# Side-chain swaps in a minibinder against an Hsp20 protein

The starting design was a 66-residue minibinder with a short strand and three helices, and it had no reliably predicted position on its target, an Hsp20/alpha crystallin family protein from a Hydrogenedentes bacterium.

Target sequence: MTACAPQVATRYLIPRVNVVDEAERVVIEAELPGVAKADLSLEVKDGELTLVGKRANATREGHYIMRERAFADYRRVFALSNAIDPTRIEAEMKDGLLTVTLHKTDRVKPRKINVN

Starting binder: DDYYDYLIFPRGPVDEDELRQFARYMIKRMRRKGLSKREMYKALLAAFPYANEEDKEIIRELVAAA

Computed backbone of the complex, before any changes:
């Protein structure tokens, strides 16, 4: 096992996510502890879903000697295929868990076209 | 470009659980299209450009099991 896991923190925290692919939708479950609903931003632009969760303000007047991810906002970006309808995206935030529902477009569903 | 065959795709680094989740999803679709294991491995490396050596070993494992 090649154990190369440098634990260098980034400026953004990356939320842990699960993605569930269902027949008519995709569901993203994102863990955002410490993020209030009012501090959550979801945006779809140019085929990308951008999730930003501002953590409770813990900025201090002092000087940090060591800082990792303790005070960074959450940020995650997903590329969306053209099979996702960007006008039918729903989100619910409960107990630090964000659930985003991405509805698929009609063109990925079989359509019966009856010609008589 | 095989990215259009997947409904969503994370940008940036992924952890091990996410890597396995997305890689398995991609492998399932690539097998349905008839890609060889070599082709699937190359596609996964392109899809995860920030993969470290541990990530690449996981990808090899998943492709070999496919």
């Amino acid at each position: 096992m090649t154990a190369c896991a440098p634990q260098v923190a980034t400026r953004y925290l990356i939320p842990r996510v699960n993605v569930v692919d269902e027949a008519e939708r995709v569901v993203i479950e994102a863990e955002l502890p410490g993020v209030a609903k009012a501090d959550l931003s979801l945006e779809v632009k140019d085929g990308e879903l951008t999730l930003v969760g501002k953590r409770a303000n813990a900025t201090r007047e002092g000087h940090y000697i060591m800082r990792e991810r303790a005070f960074a906002d959450y940020r995650r970006v997903f590329a969306l295929s053209n099979a996702i309808d960007p006008t039918r995206i729903e989100a619910e935030m409960k107990d630090g868990l964000l659930t985003v529902t991405l509805h698929k477009t009609d063109r990925v569903k079989p359509r019966k076209i009856n010609v008589n | 470009d095989d990215y259009y065959d997947y409904l969503i795709f994370p940008r940036g680094p992924v952890d091990e659980d996410e890597l396995r989740q997305f890689a398995r999803y991609m492998i399932k679709r690539m097998r349905r299209k008839g890609l060889s294991k070599r082709e699937m491995y190359k596609a996964l490396l392109a899809a995860f450009p920030y993969a470290n050596e541990e990530d690449k070993e996981i990808i090899r494992e998943l492709v070999a099991a496919a």

Every statement about binding here came from a computed assessment of a predicted structure, with nothing measured. Each variant was compared with its parent, the best design up to that point. All swaps were in the binder.

## 1. Leu7Lys, Asn52Ile and Glu54Arg

Built from the starting design, this variant was predicted to be the weaker binder. The swaps changed two loop positions and reversed a charge in helix 3. Neither design had a dependable pose, so contacts could not explain the result.

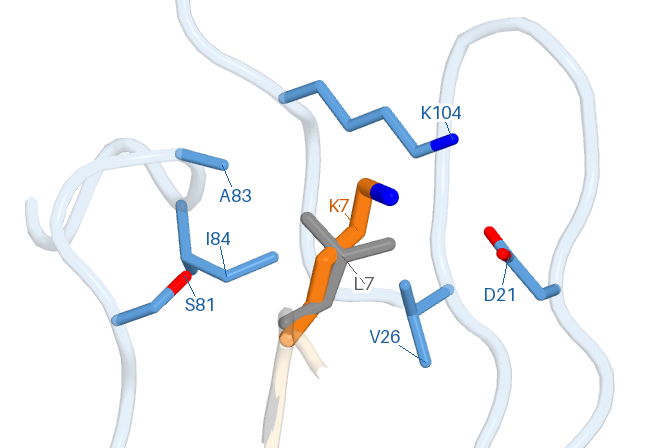
Leu7Lys near target Asp21, Val26 and Lys104, with the old side chain gray, the new one orange and target residues blue. These views use one predicted model apiece and draw its polar contacts as dashes; some don't hold up in repeat predictions, and the text doesn't count them.

## 2. Tyr25Met

Tyr25Met gave a large gain in predicted affinity. The binder now had a defined pose, with Met25 of helix 1 resting against target Val19 and Asp21. A slender, flexible side chain may have fitted there more easily than a rigid ring, though the tyrosine had no trustworthy pose for comparison. This variant became the parent.

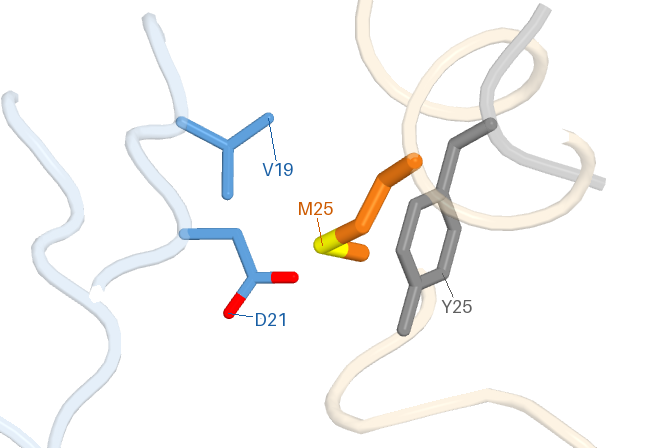
Tyr25Met beside target Val19 and Asp21.

## 3. Arg11Lys, Phe22Trp and Ile59Leu

In the model, this variant looked like a far worse binder than the parent. Lys11, in a loop, kept arginine's salt bridge to target Glu48 and its backbone hydrogen bond to Val77. In helix 1, Phe22 had touched target Val17 and Val19, whereas Trp22 touched Val19 and Phe78. Position 59, in helix 3, stayed clear of the target. Binder Gln21 also lost its hydrogen bond to target Asn18, but no single swap could yet be blamed.

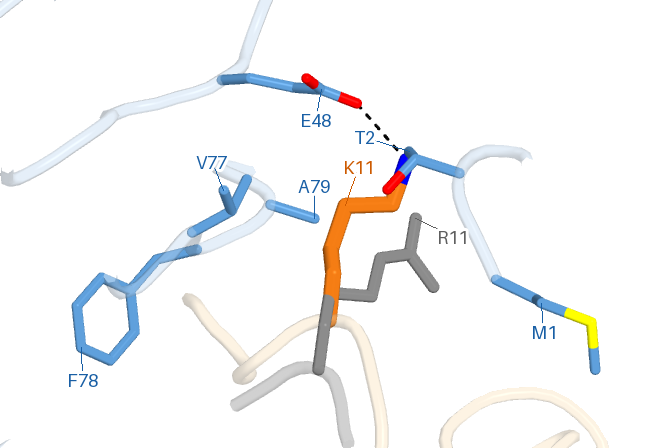
Arg11Lys near target Glu48, Val77 and Ala79.

## 4. Tyr3Phe, Pro13Tyr and Phe22Val

Here the three swaps sharply lowered predicted binding, and the pose became uncertain. Among the parent's loop residues, Tyr3 had made no lasting contact, while the backbone of Pro13 had hydrogen-bonded to target Arg76. Shrinking Phe22 may have left a gap over target Val17 and Val19, although replacing the proline could also have mattered.

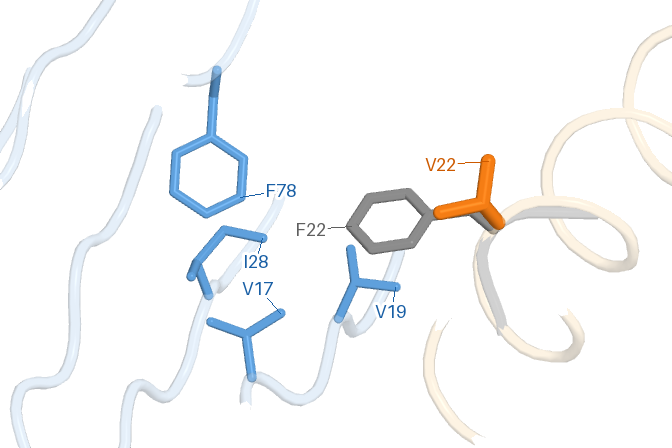
Phe22Val, laid onto the parent's pose, near target Val17, Val19, Ile28 and Phe78.

## 5. Arg11Lys

By the model's reckoning, Arg11Lys bound about as well as the parent. Lysine preserved the salt bridge to target Glu48, along with the packing and backbone bond to Val77, so either long, positive side chain seemed to serve. The parent kept its arginine.

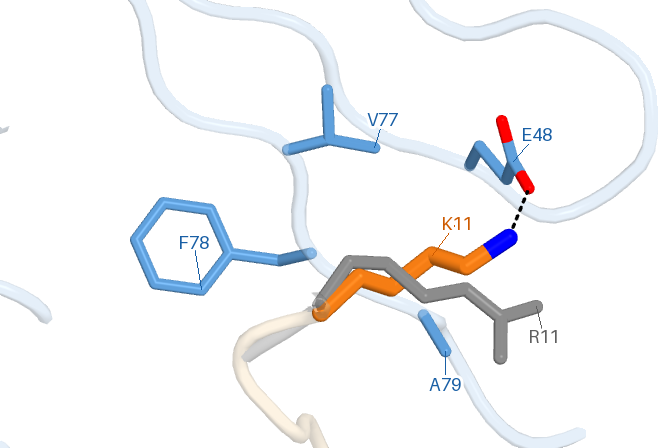
Arg11Lys with target Glu48, Val77, Phe78 and Ala79.

## 6. Phe22Trp

Were the binder to take on Phe22Trp alone, the expected result would be a large loss of binding. Tryptophan kept target Val17 and Val19 and added Phe78, but binder Tyr6, Ile8 and Glu18 lost their packing against target Ser81, Leu102 and Val17, respectively. The larger ring probably nudged the rest of the interface out of place. This swap could have accounted for variant 3.

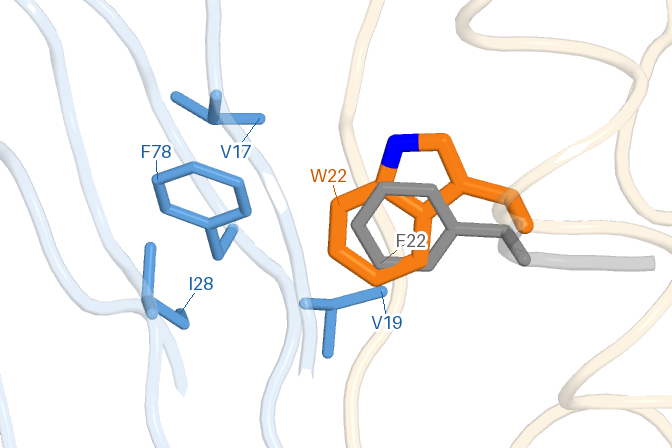
Phe22Trp among target Val17, Val19, Ile28 and Phe78.

## 7. Gln21Met

The Gln21Met variant was modelled as a weaker binder than its parent. From helix 1, glutamine had hydrogen-bonded to target Asn18 and to the backbone of Val17 and Val19. Methionine lay against the same residues without those bonds, and binder Glu18 lost its hold on target Val17. Nonpolar contact was apparently a poor substitute for an amide along this strand.

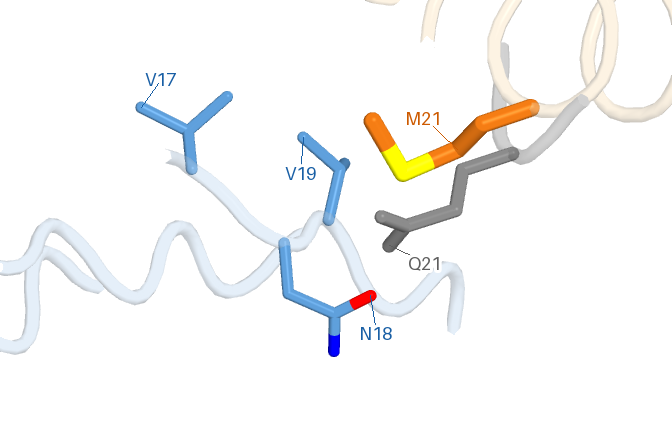
Gln21Met along target Val17, Asn18 and Val19.

## 8. Tyr50Trp

Tyr50Trp brought a steep fall in predicted affinity. Neither residue at this loop position made steady contact with the target. Elsewhere, binder Phe22 reached target Phe78, while binder Ile8, Glu18 and Gln21 lost interactions. The effect was presumably indirect, and the contacts did not reveal its cause.

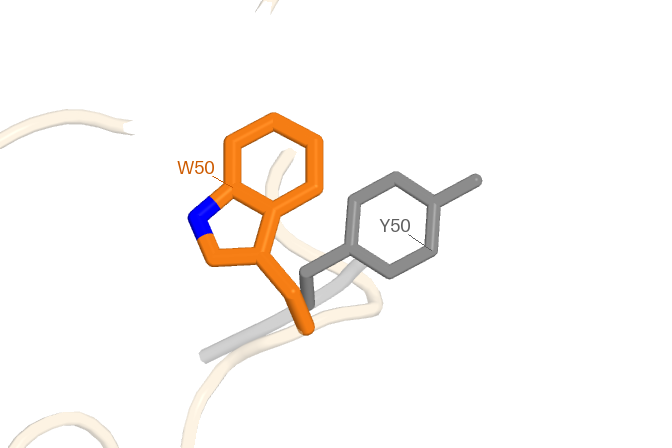
Tyr50Trp, with no target residue close enough to be drawn.

## 9. Tyr6His

The Tyr6His variant looked like a worse binder in the prediction. Tyrosine, in the loop before the binder's strand, had lain against target Ala79 and Ser81. Histidine kept the backbone hydrogen bond to Ser81 but lost that packing, suggesting that its smaller, more polar ring covered the surface less well.

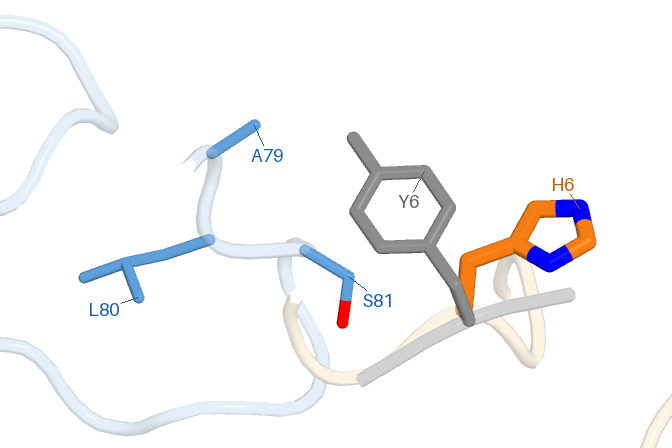
Tyr6His beside target Ala79, Leu80 and Ser81.

## 10. Gln21Trp

Here Gln21Trp greatly lowered computed binding. Tryptophan touched only target Val19 and made none of glutamine's hydrogen bonds. Binder Phe22 lost contact with target Val17 and Val19, and Met25 with Val19. The bulky ring seemed to add a displaced helix to the polar loss already seen with methionine.

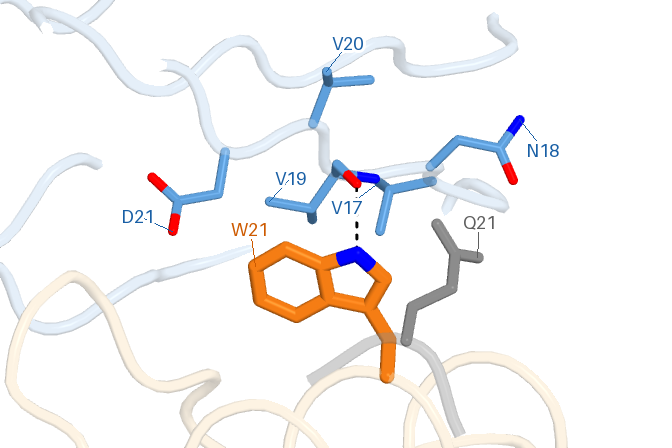
Gln21Trp along target Val17, Asn18, Val19 and Asp21.

## 11. Phe22Leu

The model judged Phe22Leu a far weaker binder than the parent and could no longer place it reliably. Leucine was still hydrophobic, but perhaps could not reproduce the flat ring's fit against target Val17 and Val19. Together with the tryptophan result, this pointed to a strict requirement for size and shape.

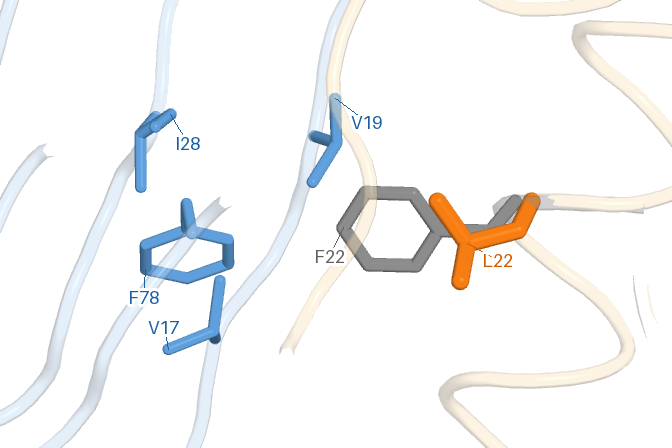
Phe22Leu near target Val17, Val19, Ile28 and Phe78.

## 12. Ile8Trp, Pro10Phe and Gln21Tyr

Adopting these three swaps was predicted to bring a large loss of binding, with no settled pose. On the parent's strand, Ile8 had nestled among target Ile28, Phe78, Leu80 and Leu102, and Pro10 had rested on Phe78. Aromatic rings may have crowded these sites, and Tyr21 removed the hydrogen-bonding amide. Their separate effects remained unknown.

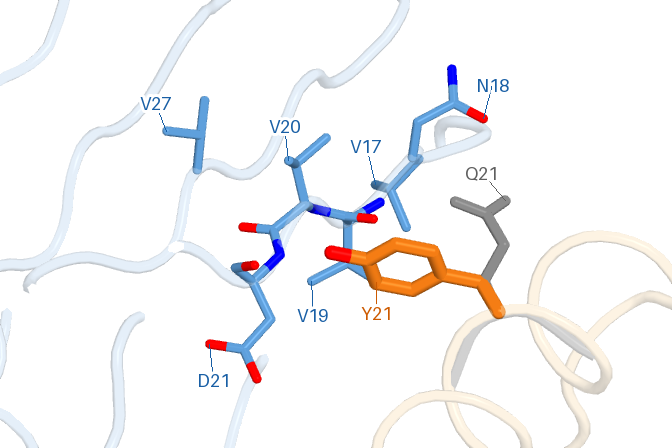
Gln21Tyr, laid onto the parent's pose, near target Val17, Asn18 and Val19.

## 13. Tyr6Ile

Of Tyr6Ile and its parent, the variant was predicted to be the weaker binder. Like histidine, isoleucine kept the backbone bond to target Ser81 but lost the packing on Ala79 and Ser81. A new salt bridge from binder Arg29 to target Asp21 did not make up the difference. Tyrosine's reach probably mattered more than hydrophobicity alone.

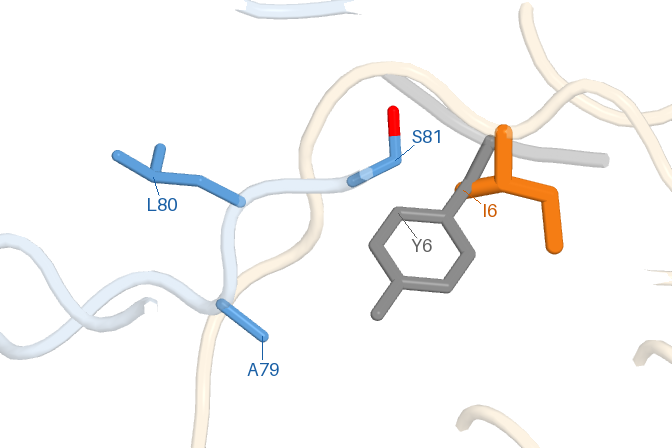
Tyr6Ile beside target Ala79, Leu80 and Ser81.

## 14. Leu7Ala

Leu7Ala produced a large drop in predicted affinity. Just before the binder's strand, leucine had leaned on target Val26 and Lys104. Alanine retained backbone pairing with target Ser81 but reached neither residue, and binder Ile8 lost contact with target Leu102. Leucine's nonpolar bulk likely anchored this end of the strand.

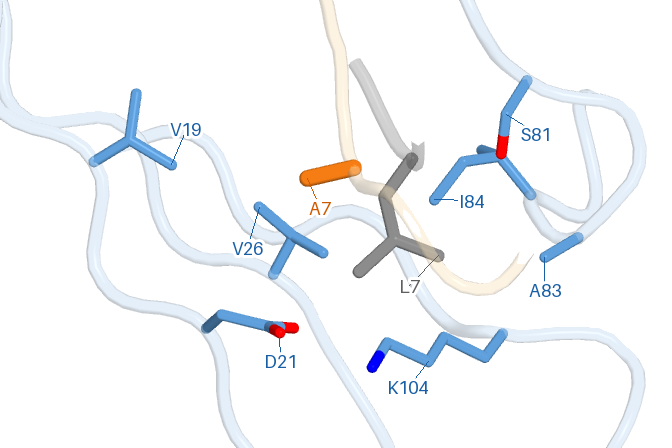
Leu7Ala near target Val26, Ser81 and Lys104.

## 15. Asp2Ala, Phe9Ala and Ala47Ile

This variant looked like a better binder than the parent in the model. Position 2, in a loop, and position 47, in helix 2, made no steady target contact before or after. On the strand, Ala9 kept phenylalanine's backbone bond to target Ala79.

Binder Arg11 gained packing on target Ala79, and Phe22 on Ile28. Meanwhile, binder Tyr6 and Gln21 lost their bonds to target Ser81 and Val17, respectively, and Met25 left target Val19. The binder may have settled into a better fit, but no single swap could be credited. All three were carried into the new parent.

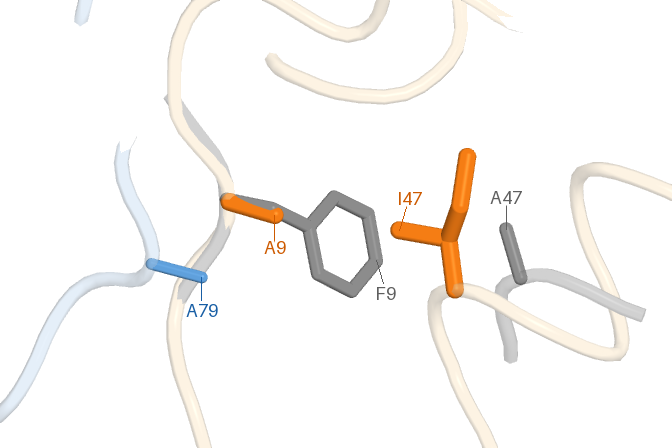
Phe9Ala and Ala47Ile, with target Ala79.

## 16. Phe22Trp

On the new parent, Phe22Trp lowered predicted binding, though less severely than before. Tryptophan kept target Val19 and Ile28 but traded Val17 for Phe78. Binder Gln21 regained a bond to the backbone of target Val17 as binder Glu18 lost its own. The larger ring again appeared to shift the helix.

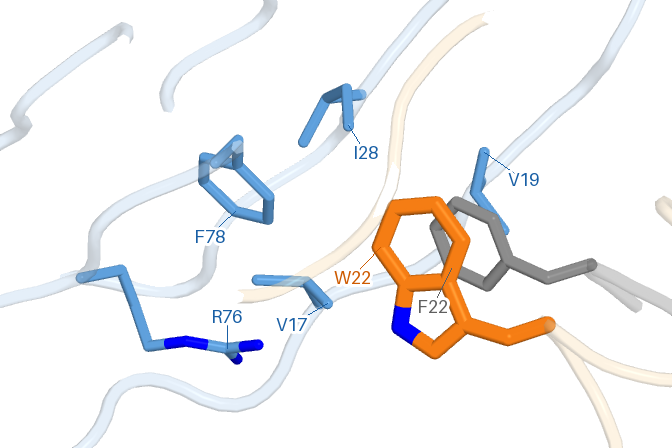
Phe22Trp among target Val17, Val19, Ile28 and Phe78.

## 17. Arg11Tyr, Val14Phe and Asp17Glu

By the model's estimate, this variant was a far weaker binder, and its pose was unresolved. Tyr11 could not supply arginine's salt bridge to target Glu48. Phe14 added bulk where a loop valine had only grazed target Arg76, and Glu17 lengthened a helix 1 side chain that had paired with target Arg16. The lost charge was a plausible cause, but was not tested alone.

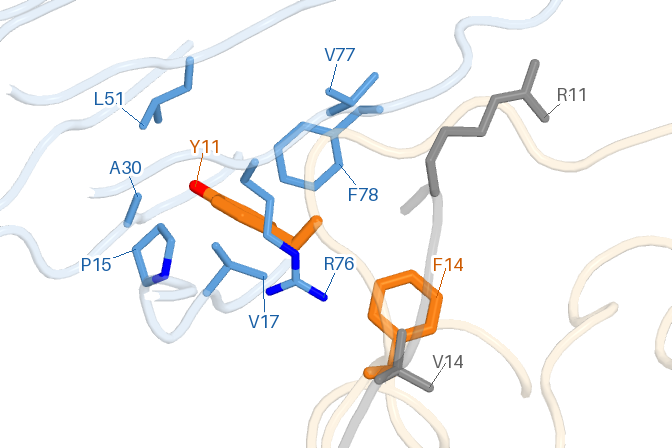
Arg11Tyr and Val14Phe, laid onto the parent's pose, near target Arg76, Val77 and Phe78.

## What this target wants from a binder

The best design was variant 15, carrying Tyr25Met, Asp2Ala, Phe9Ala and Ala47Ile. It had a confidently modelled interface and far stronger predicted binding than the start.

Final binder: DAYYDYLIAPRGPVDEDELRQFARMMIKRMRRKGLSKREMYKALLAIFPYANEEDKEIIRELVAAA

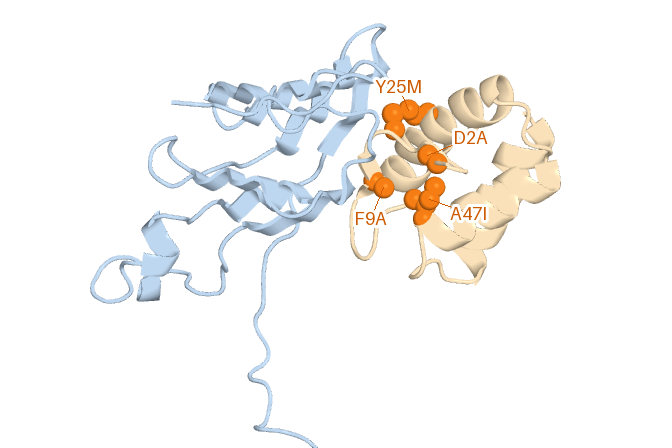
The final complex, with the target pale blue, the binder pale orange and side chains that differ from the start as orange spheres.

The predictions favored a binder segment whose backbone paired with target Val77, Ala79 and Ser81. Along it, they preferred tyrosine at 6 and leucine at 7, and accepted arginine or lysine at 11, facing target Glu48. Binder Ile8 and Pro10 covered the hydrophobic patch around target Phe78, though neither was tested alone. Position 9 needed no large side chain.

In helix 1, the predictions favored glutamine at 21 for hydrogen bonding, phenylalanine at 22 against target Val17, Val19 and Ile28, and methionine over tyrosine at 25. Binder Asp17 and Glu18 added salt bridges to target Arg16 and Arg76.

They disfavored shrinking binder Leu7, replacing the amide at 21, resizing the side chain at 22, and tryptophan even at the non-contacting position 50. A new contact was no guarantee of stronger predicted binding, particularly when it came at the cost of existing ones.